Reshaping a minibinder against a four helix bundle protein

The starting design is a 75-residue minibinder that lays its first two helices across a four helix bundle protein from Candidatus Peregrinibacteria. All structures and binding changes here are computed, not measured.

Target sequence: MAFASFEDIEAWKEARSLMRLVRKFTKRAVAKKDWAWADQISRATVSIMANIAEGNDATTNPEFIMFLGYAKRSAAEVRSLLYPGLDDGYVLEKEFEEASAMTKKIGAQLAKLMRYLHEHTKPNRIGTSKPATPLPSYQATNISCN

Starting binder: MNYSPKNQRLYNLAVHISYFMLMVGDDPSELRDAMAVYFRSKGFEGSAEDVEALLAEAEAEARRRFAEERRRQGQ

On binder helix 1, Leu13 and Ile17 cover target Ala50, while Phe20, Met21 and Val24 gather around target Trp12. Binder Asp26, in the following loop, and Glu30, on helix 2, form salt bridges with target arginines. Farther along, binder Tyr38 rests against target Val46, Ser47 and Ala50. Each trial is compared with the reference, the best design so far.

Q: What does the loop swap D26W do?

A: It is predicted to impair binding severely. Binder Asp26 pairs with target Arg16 and Arg20, whereas the tryptophan variant cannot be placed reliably. A bulky ring probably suits this charged patch less than a small polar group does.

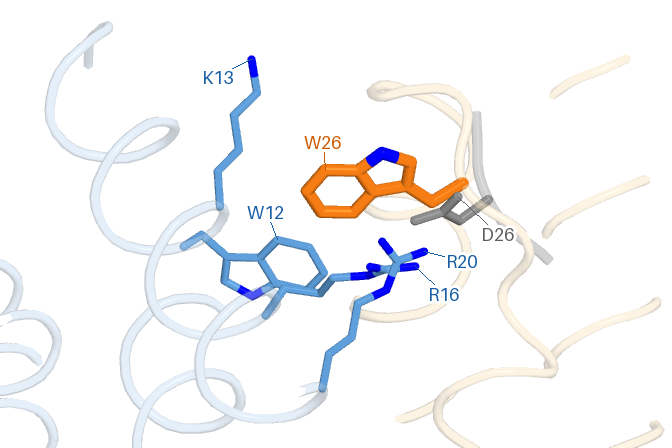
D26W is shown near target Arg16 and Arg20, with the old side chain gray, the new one orange and target residues blue. These views use one predicted model apiece and draw its polar contacts as dashes; the description keeps to bonds found in a majority of the models.

Q: How does A34V on helix 2 fare?

A: The swap is computed to be favorable and enters the reference. Alanine only grazes the target, but valine settles against target Val46, plausibly filling spare hydrophobic space. Binder Asp33 also gains a salt bridge to target Arg23.

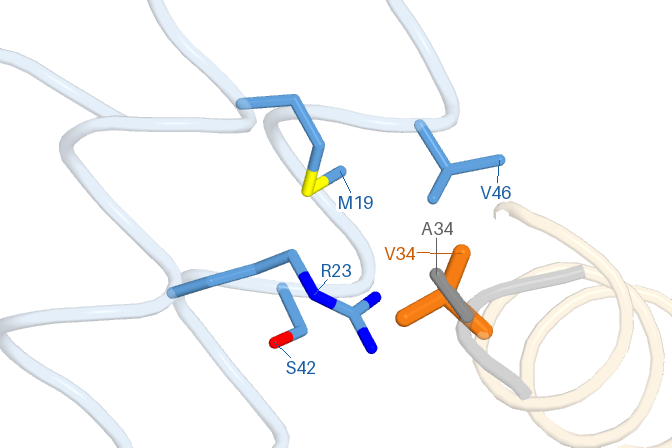
A34V is shown with target Met19, Arg23, Ser42 and Val46.

Q: What about V24E on helix 1?

A: This is computed to be strongly unfavorable. Binder Val24 lies against target Trp12 and Lys13, and with glutamate no dependable binding arrangement emerges. Despite the nearby lysine, the spot seems to prefer a nonpolar side chain.

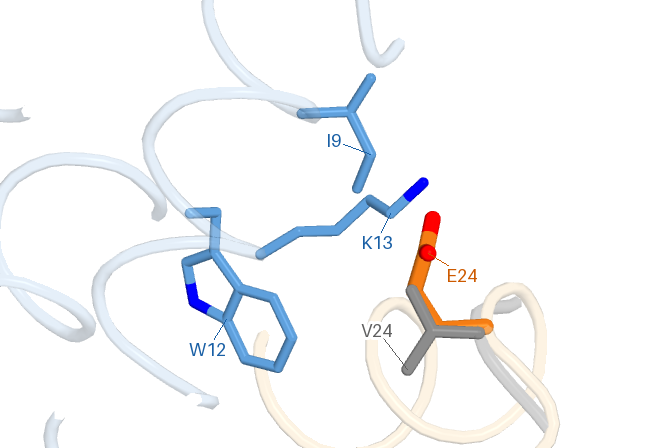
V24E is laid onto the earlier design's pose beside target Trp12 and Lys13.

Q: What happens with F20D/M21H/R65I, on helices 1 and 3?

A: Together they are predicted to impair binding greatly, leaving the binder's placement uncertain. In the reference, Phe20 and Met21 both touch target Trp12, while binder Arg65 has no lasting contact. Losing hydrophobic cover on the tryptophan is a likely cause, though no swap is isolated.

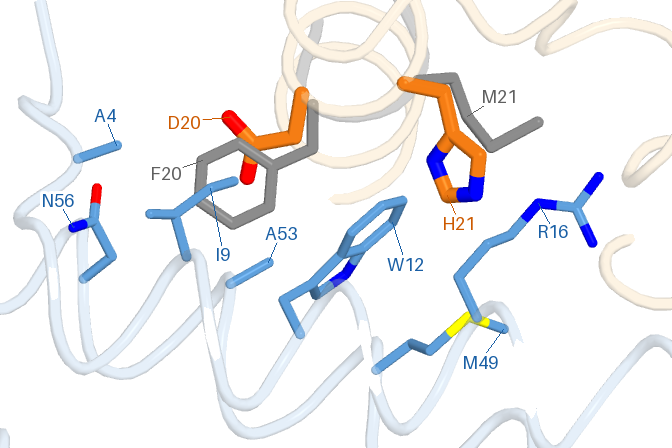
F20D/M21H is laid onto the earlier design's pose near target Trp12, Arg16 and Ala53.

Q: How does L13F on helix 1 turn out?

A: It is computed to be highly unfavorable. Binder Leu13 fits against target Ala50 and Glu54, but the variant finds no convincing position. The rigid ring may be too large here.

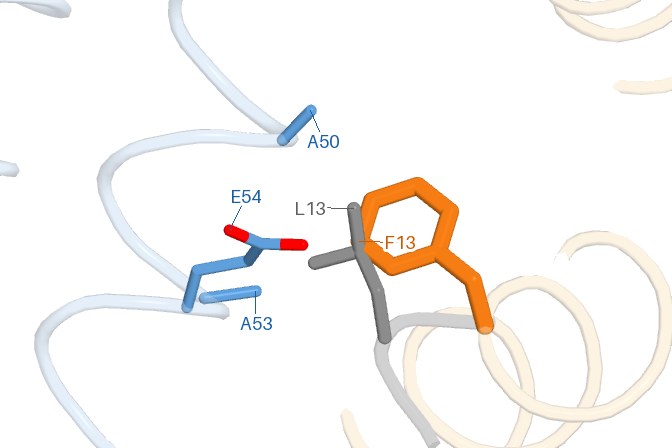
L13F is shown with target Ala50, Ala53 and Glu54.

Q: What follows from L13Q/D33L/V34G, across helices 1 and 2?

A: The combination is predicted to impair binding sharply. Binder Gln13 keeps target Glu54 but loses Ala50, binder Leu33 gives up the salt bridge to target Arg23, and binder Gly34 hardly reaches target Val46. Other contacts come and go. Thinner hydrophobic packing may contribute, but the effects cannot be separated.

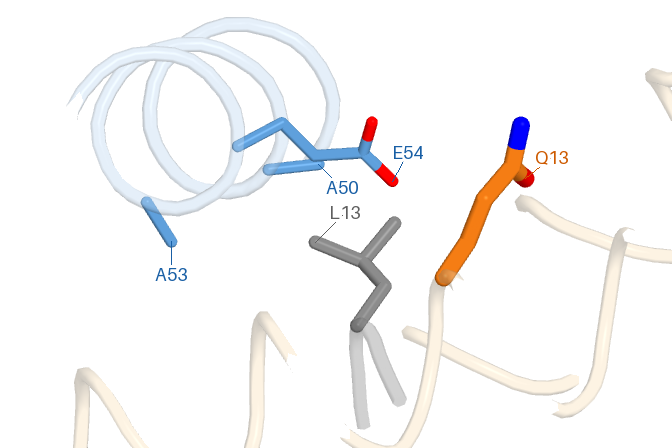
L13Q is shown with target Ala50, Ala53 and Glu54.

Q: And V24Q on helix 1?

A: This swap is computed to be very unfavorable. Valine's fit against target Trp12 and Lys13 gives way to an unresolved placement. Since neutral glutamine fares as poorly as glutamate, polarity or length is a likelier problem than charge alone.

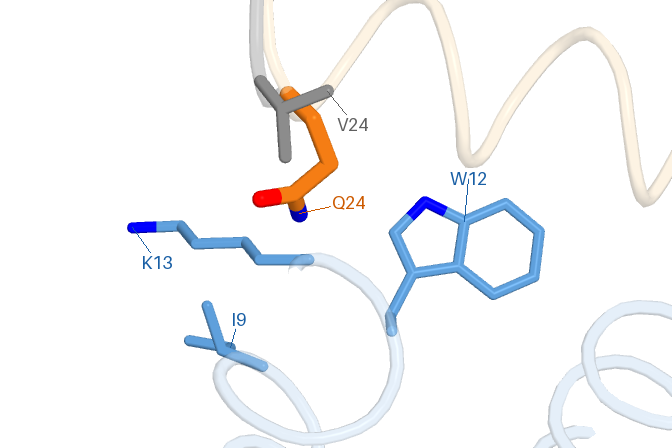
V24Q is shown with target Ile9, Trp12 and Lys13.

Q: What does F20L do on helix 1?

A: It is predicted to improve binding and is carried forward. Phenylalanine touches target Ile9, Trp12, Ala53 and Asn56, while leucine meets target Phe3 and Trp12. The smaller, still hydrophobic side chain may fit more comfortably beside those rings.

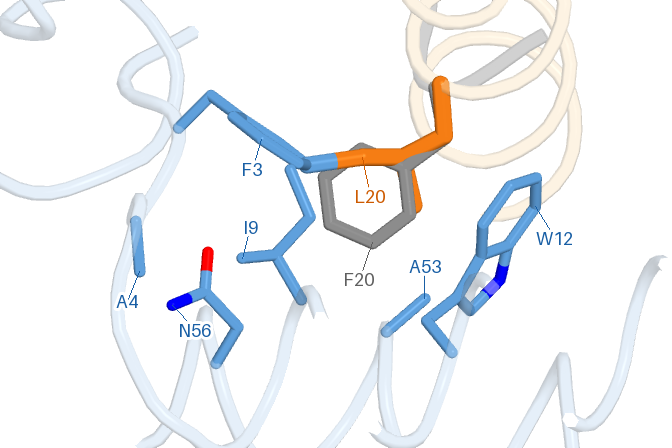
F20L is shown with target Phe3, Ile9, Trp12, Ala53 and Asn56.

Q: How does H16F/E30R/D33E, on helices 1 and 2, compare?

A: It is computed to be far less favorable, with no trustworthy docking. In the reference, binder His16 hydrogen bonds to target Asp57 and the Ala53 backbone, and binder Glu30 and Asp33 pair with target Arg16 and Arg23, respectively. Phenylalanine cannot make those hydrogen bonds, and binder Arg30 brings positive charge toward arginines. Either could matter.

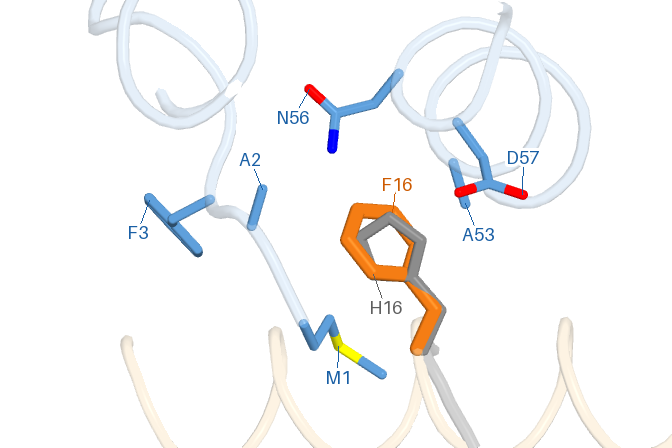
H16F is shown with target Ala53, Asn56 and Asp57.

Q: What comes of H16R/D26S/V34M, spanning helix 1, the loop and helix 2?

A: The set is predicted to improve binding and joins the reference. The binder shifts, and its new Arg16 replaces histidine's hydrogen bonds with salt bridges to target Glu54 and Asp57. Binder Ser26 holds target Arg16 and Arg20 through hydrogen bonds in place of salt bridges. Binder Met34 reaches beyond target Val46 to Met19, Ser42 and Thr45.

Helix 1 also gains contacts with target Phe3 and Trp12, while binder Glu30 loses its bridge to target Arg16. Charge matching and fuller packing may both help, but no single swap can take the credit.

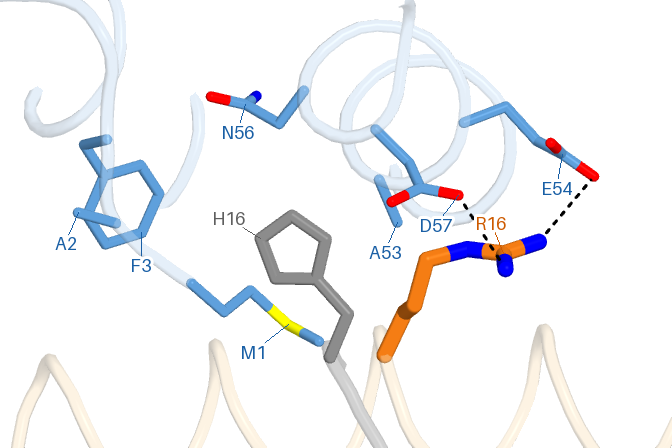
H16R is shown with target Met1, Ala53, Glu54 and Asp57.

Q: What is the effect of Y19W on helix 1?

A: Predicted binding is about the same, so the reference stays. Both rings lean on target Met1, and tryptophan's added hydrogen bond to that residue's backbone brings no evident benefit.

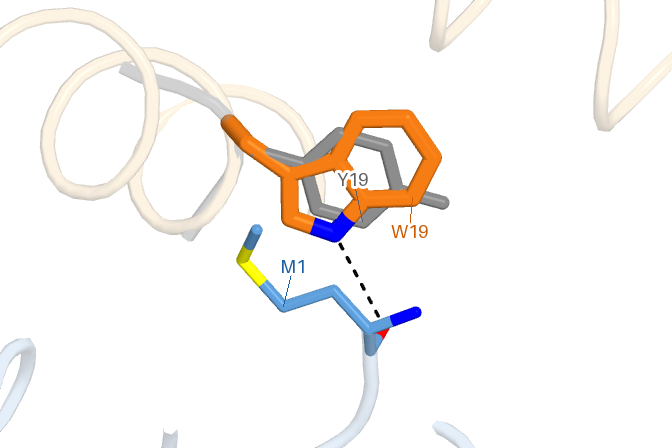
Y19W is shown with target Met1.

Q: How about R9L, earlier on that helix?

A: The swap is computed to be roughly neutral and is not kept. Neither side chain engages the target consistently, which probably explains the indifference.

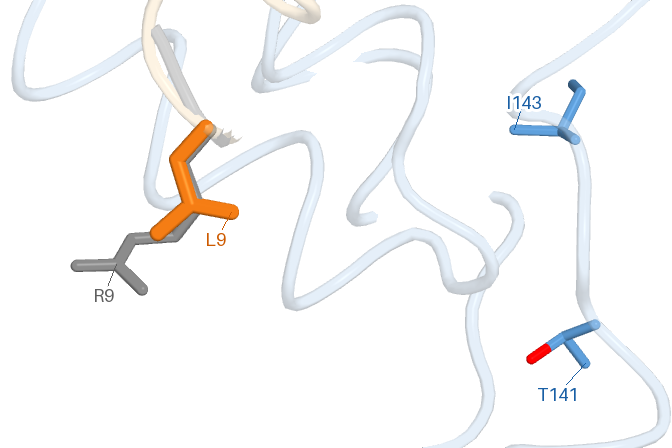
R9L is shown with target Thr141 and Ile143.

Q: Where does M21L on helix 1 lead?

A: Binding is predicted to change little, and methionine stays. Leucine retains target Trp12 and Arg16 and adds Met49, but binder Leu31 loses that same methionine and binder Leu13 loses target Ala50. Gains and losses may cancel.

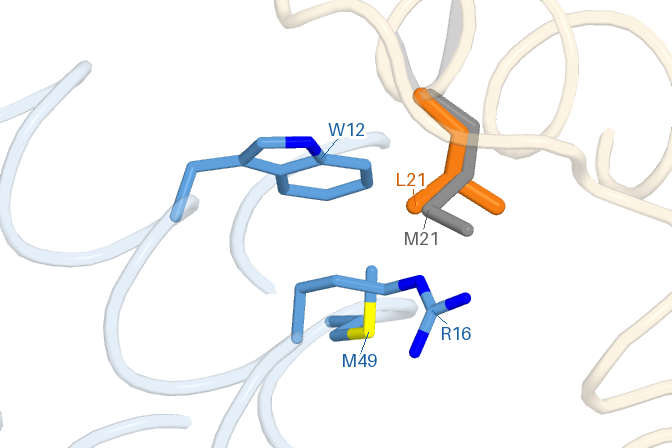
M21L is shown with target Trp12, Arg16 and Met49.

Q: What does E30Q do on helix 2?

A: It is predicted to impair binding. Binder Glu30 makes a salt bridge with target Arg20 and a backbone hydrogen bond with target Arg23, whereas glutamine only brushes them. Binder Ser26 also loses its bond to target Arg20. With the shape so similar, the negative charge appears to matter.

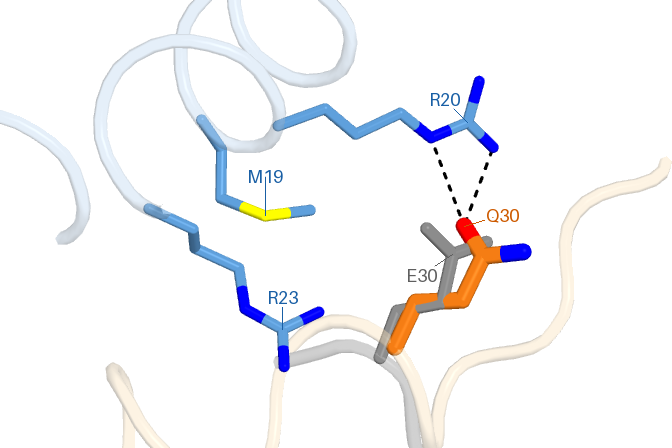
E30Q is shown with target Met19, Arg20 and Arg23.

Q: And K6R, near the start of helix 1?

A: Computed binding is essentially unchanged, and the reference keeps lysine. The charge is preserved, and neither residue holds a stable contact with the target.

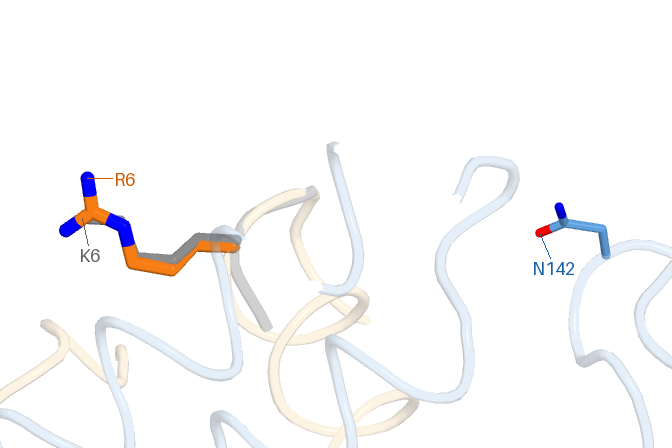
K6R is shown with target Asn142.

Q: How does V37Y on helix 2 fare?

A: It is computed to be unfavorable. Valine sits against target Asp39 and Arg43, while tyrosine keeps Asp39 and trades Arg43 for Ser42. A compact side chain may follow this surface better.

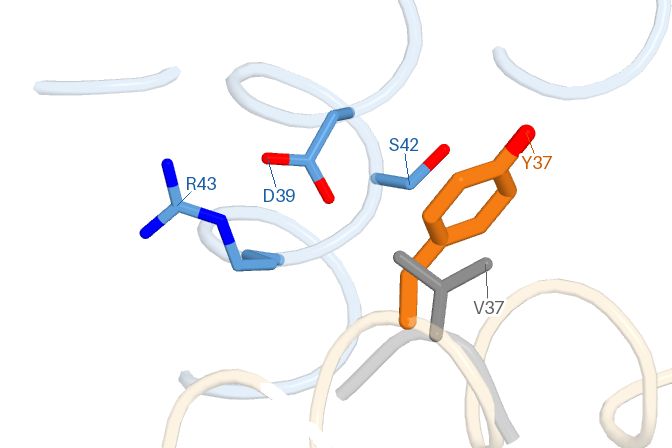
V37Y is shown with target Asp39, Ser42 and Arg43.

Q: What happens with R16A/L20F/R65H, on helices 1 and 3?

A: These swaps are predicted to impair binding heavily. Binder Ala16 loses the salt bridges to target Glu54 and Asp57, and binder Phe20 gains target Asn56 but gives up Phe3 and a backbone hydrogen bond with Trp12. Binder position 65 has little contact either way. The helix 1 changes are the likelier causes, though their shares are unknown.

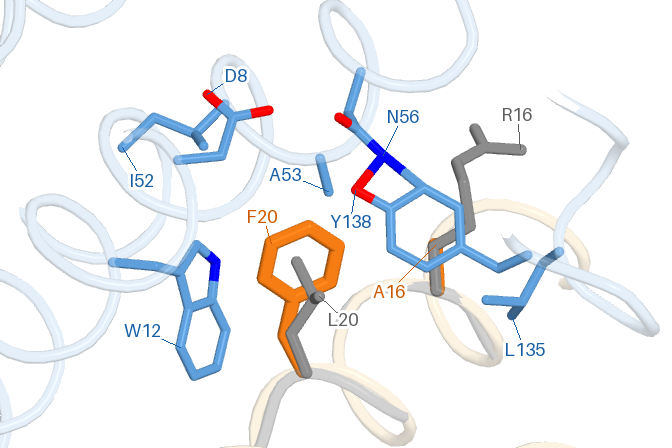
L20F/R16A is shown with the old binder laid onto the new pose, near target Trp12, Ala53 and Asn56.

The best design overall carries H16R/F20L/D26S/A34M relative to the start, and is predicted to bind far better, with a confidently modelled interface.

Final binder: MNYSPKNQRLYNLAVRISYLMLMVGSDPSELRDMMAVYFRSKGFEGSAEDVEALLAEAEAEARRRFAEERRRQGQ

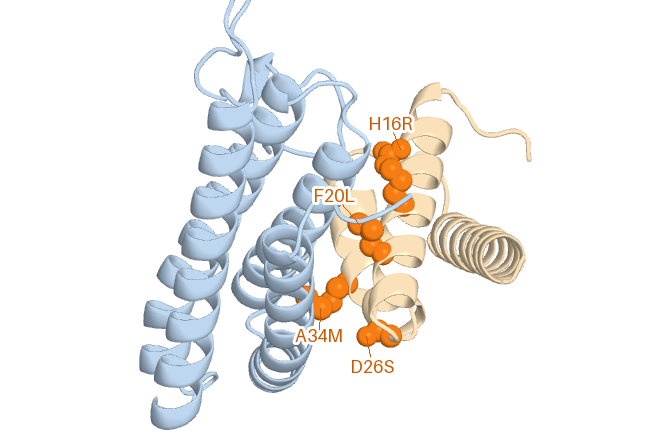
The final complex is shown with the target pale blue, the binder pale orange and side chains that differ from the start as orange spheres.

The predictions favor a hydrophobic face on binder helix 1: Leu13 and Ile17 over target Ala50, and Leu20, Val24 and methionine or leucine at 21 around target Trp12. On helix 2, they favor a nonpolar residue larger than alanine at 34, which joins binder Tyr38 against target Val46, and a compact valine at 37.

Around this core, they favor matched polar partners: a negative charge at binder 30 for target Arg20 and, on evidence from combined swaps, arginine at binder 16 for target Glu54 and Asp57 and a small polar residue at binder 26 for target Arg16 and Arg20. They argue against large rings at binder 13, 26 and 37, longer polar side chains at 24, and removing the charge at 30.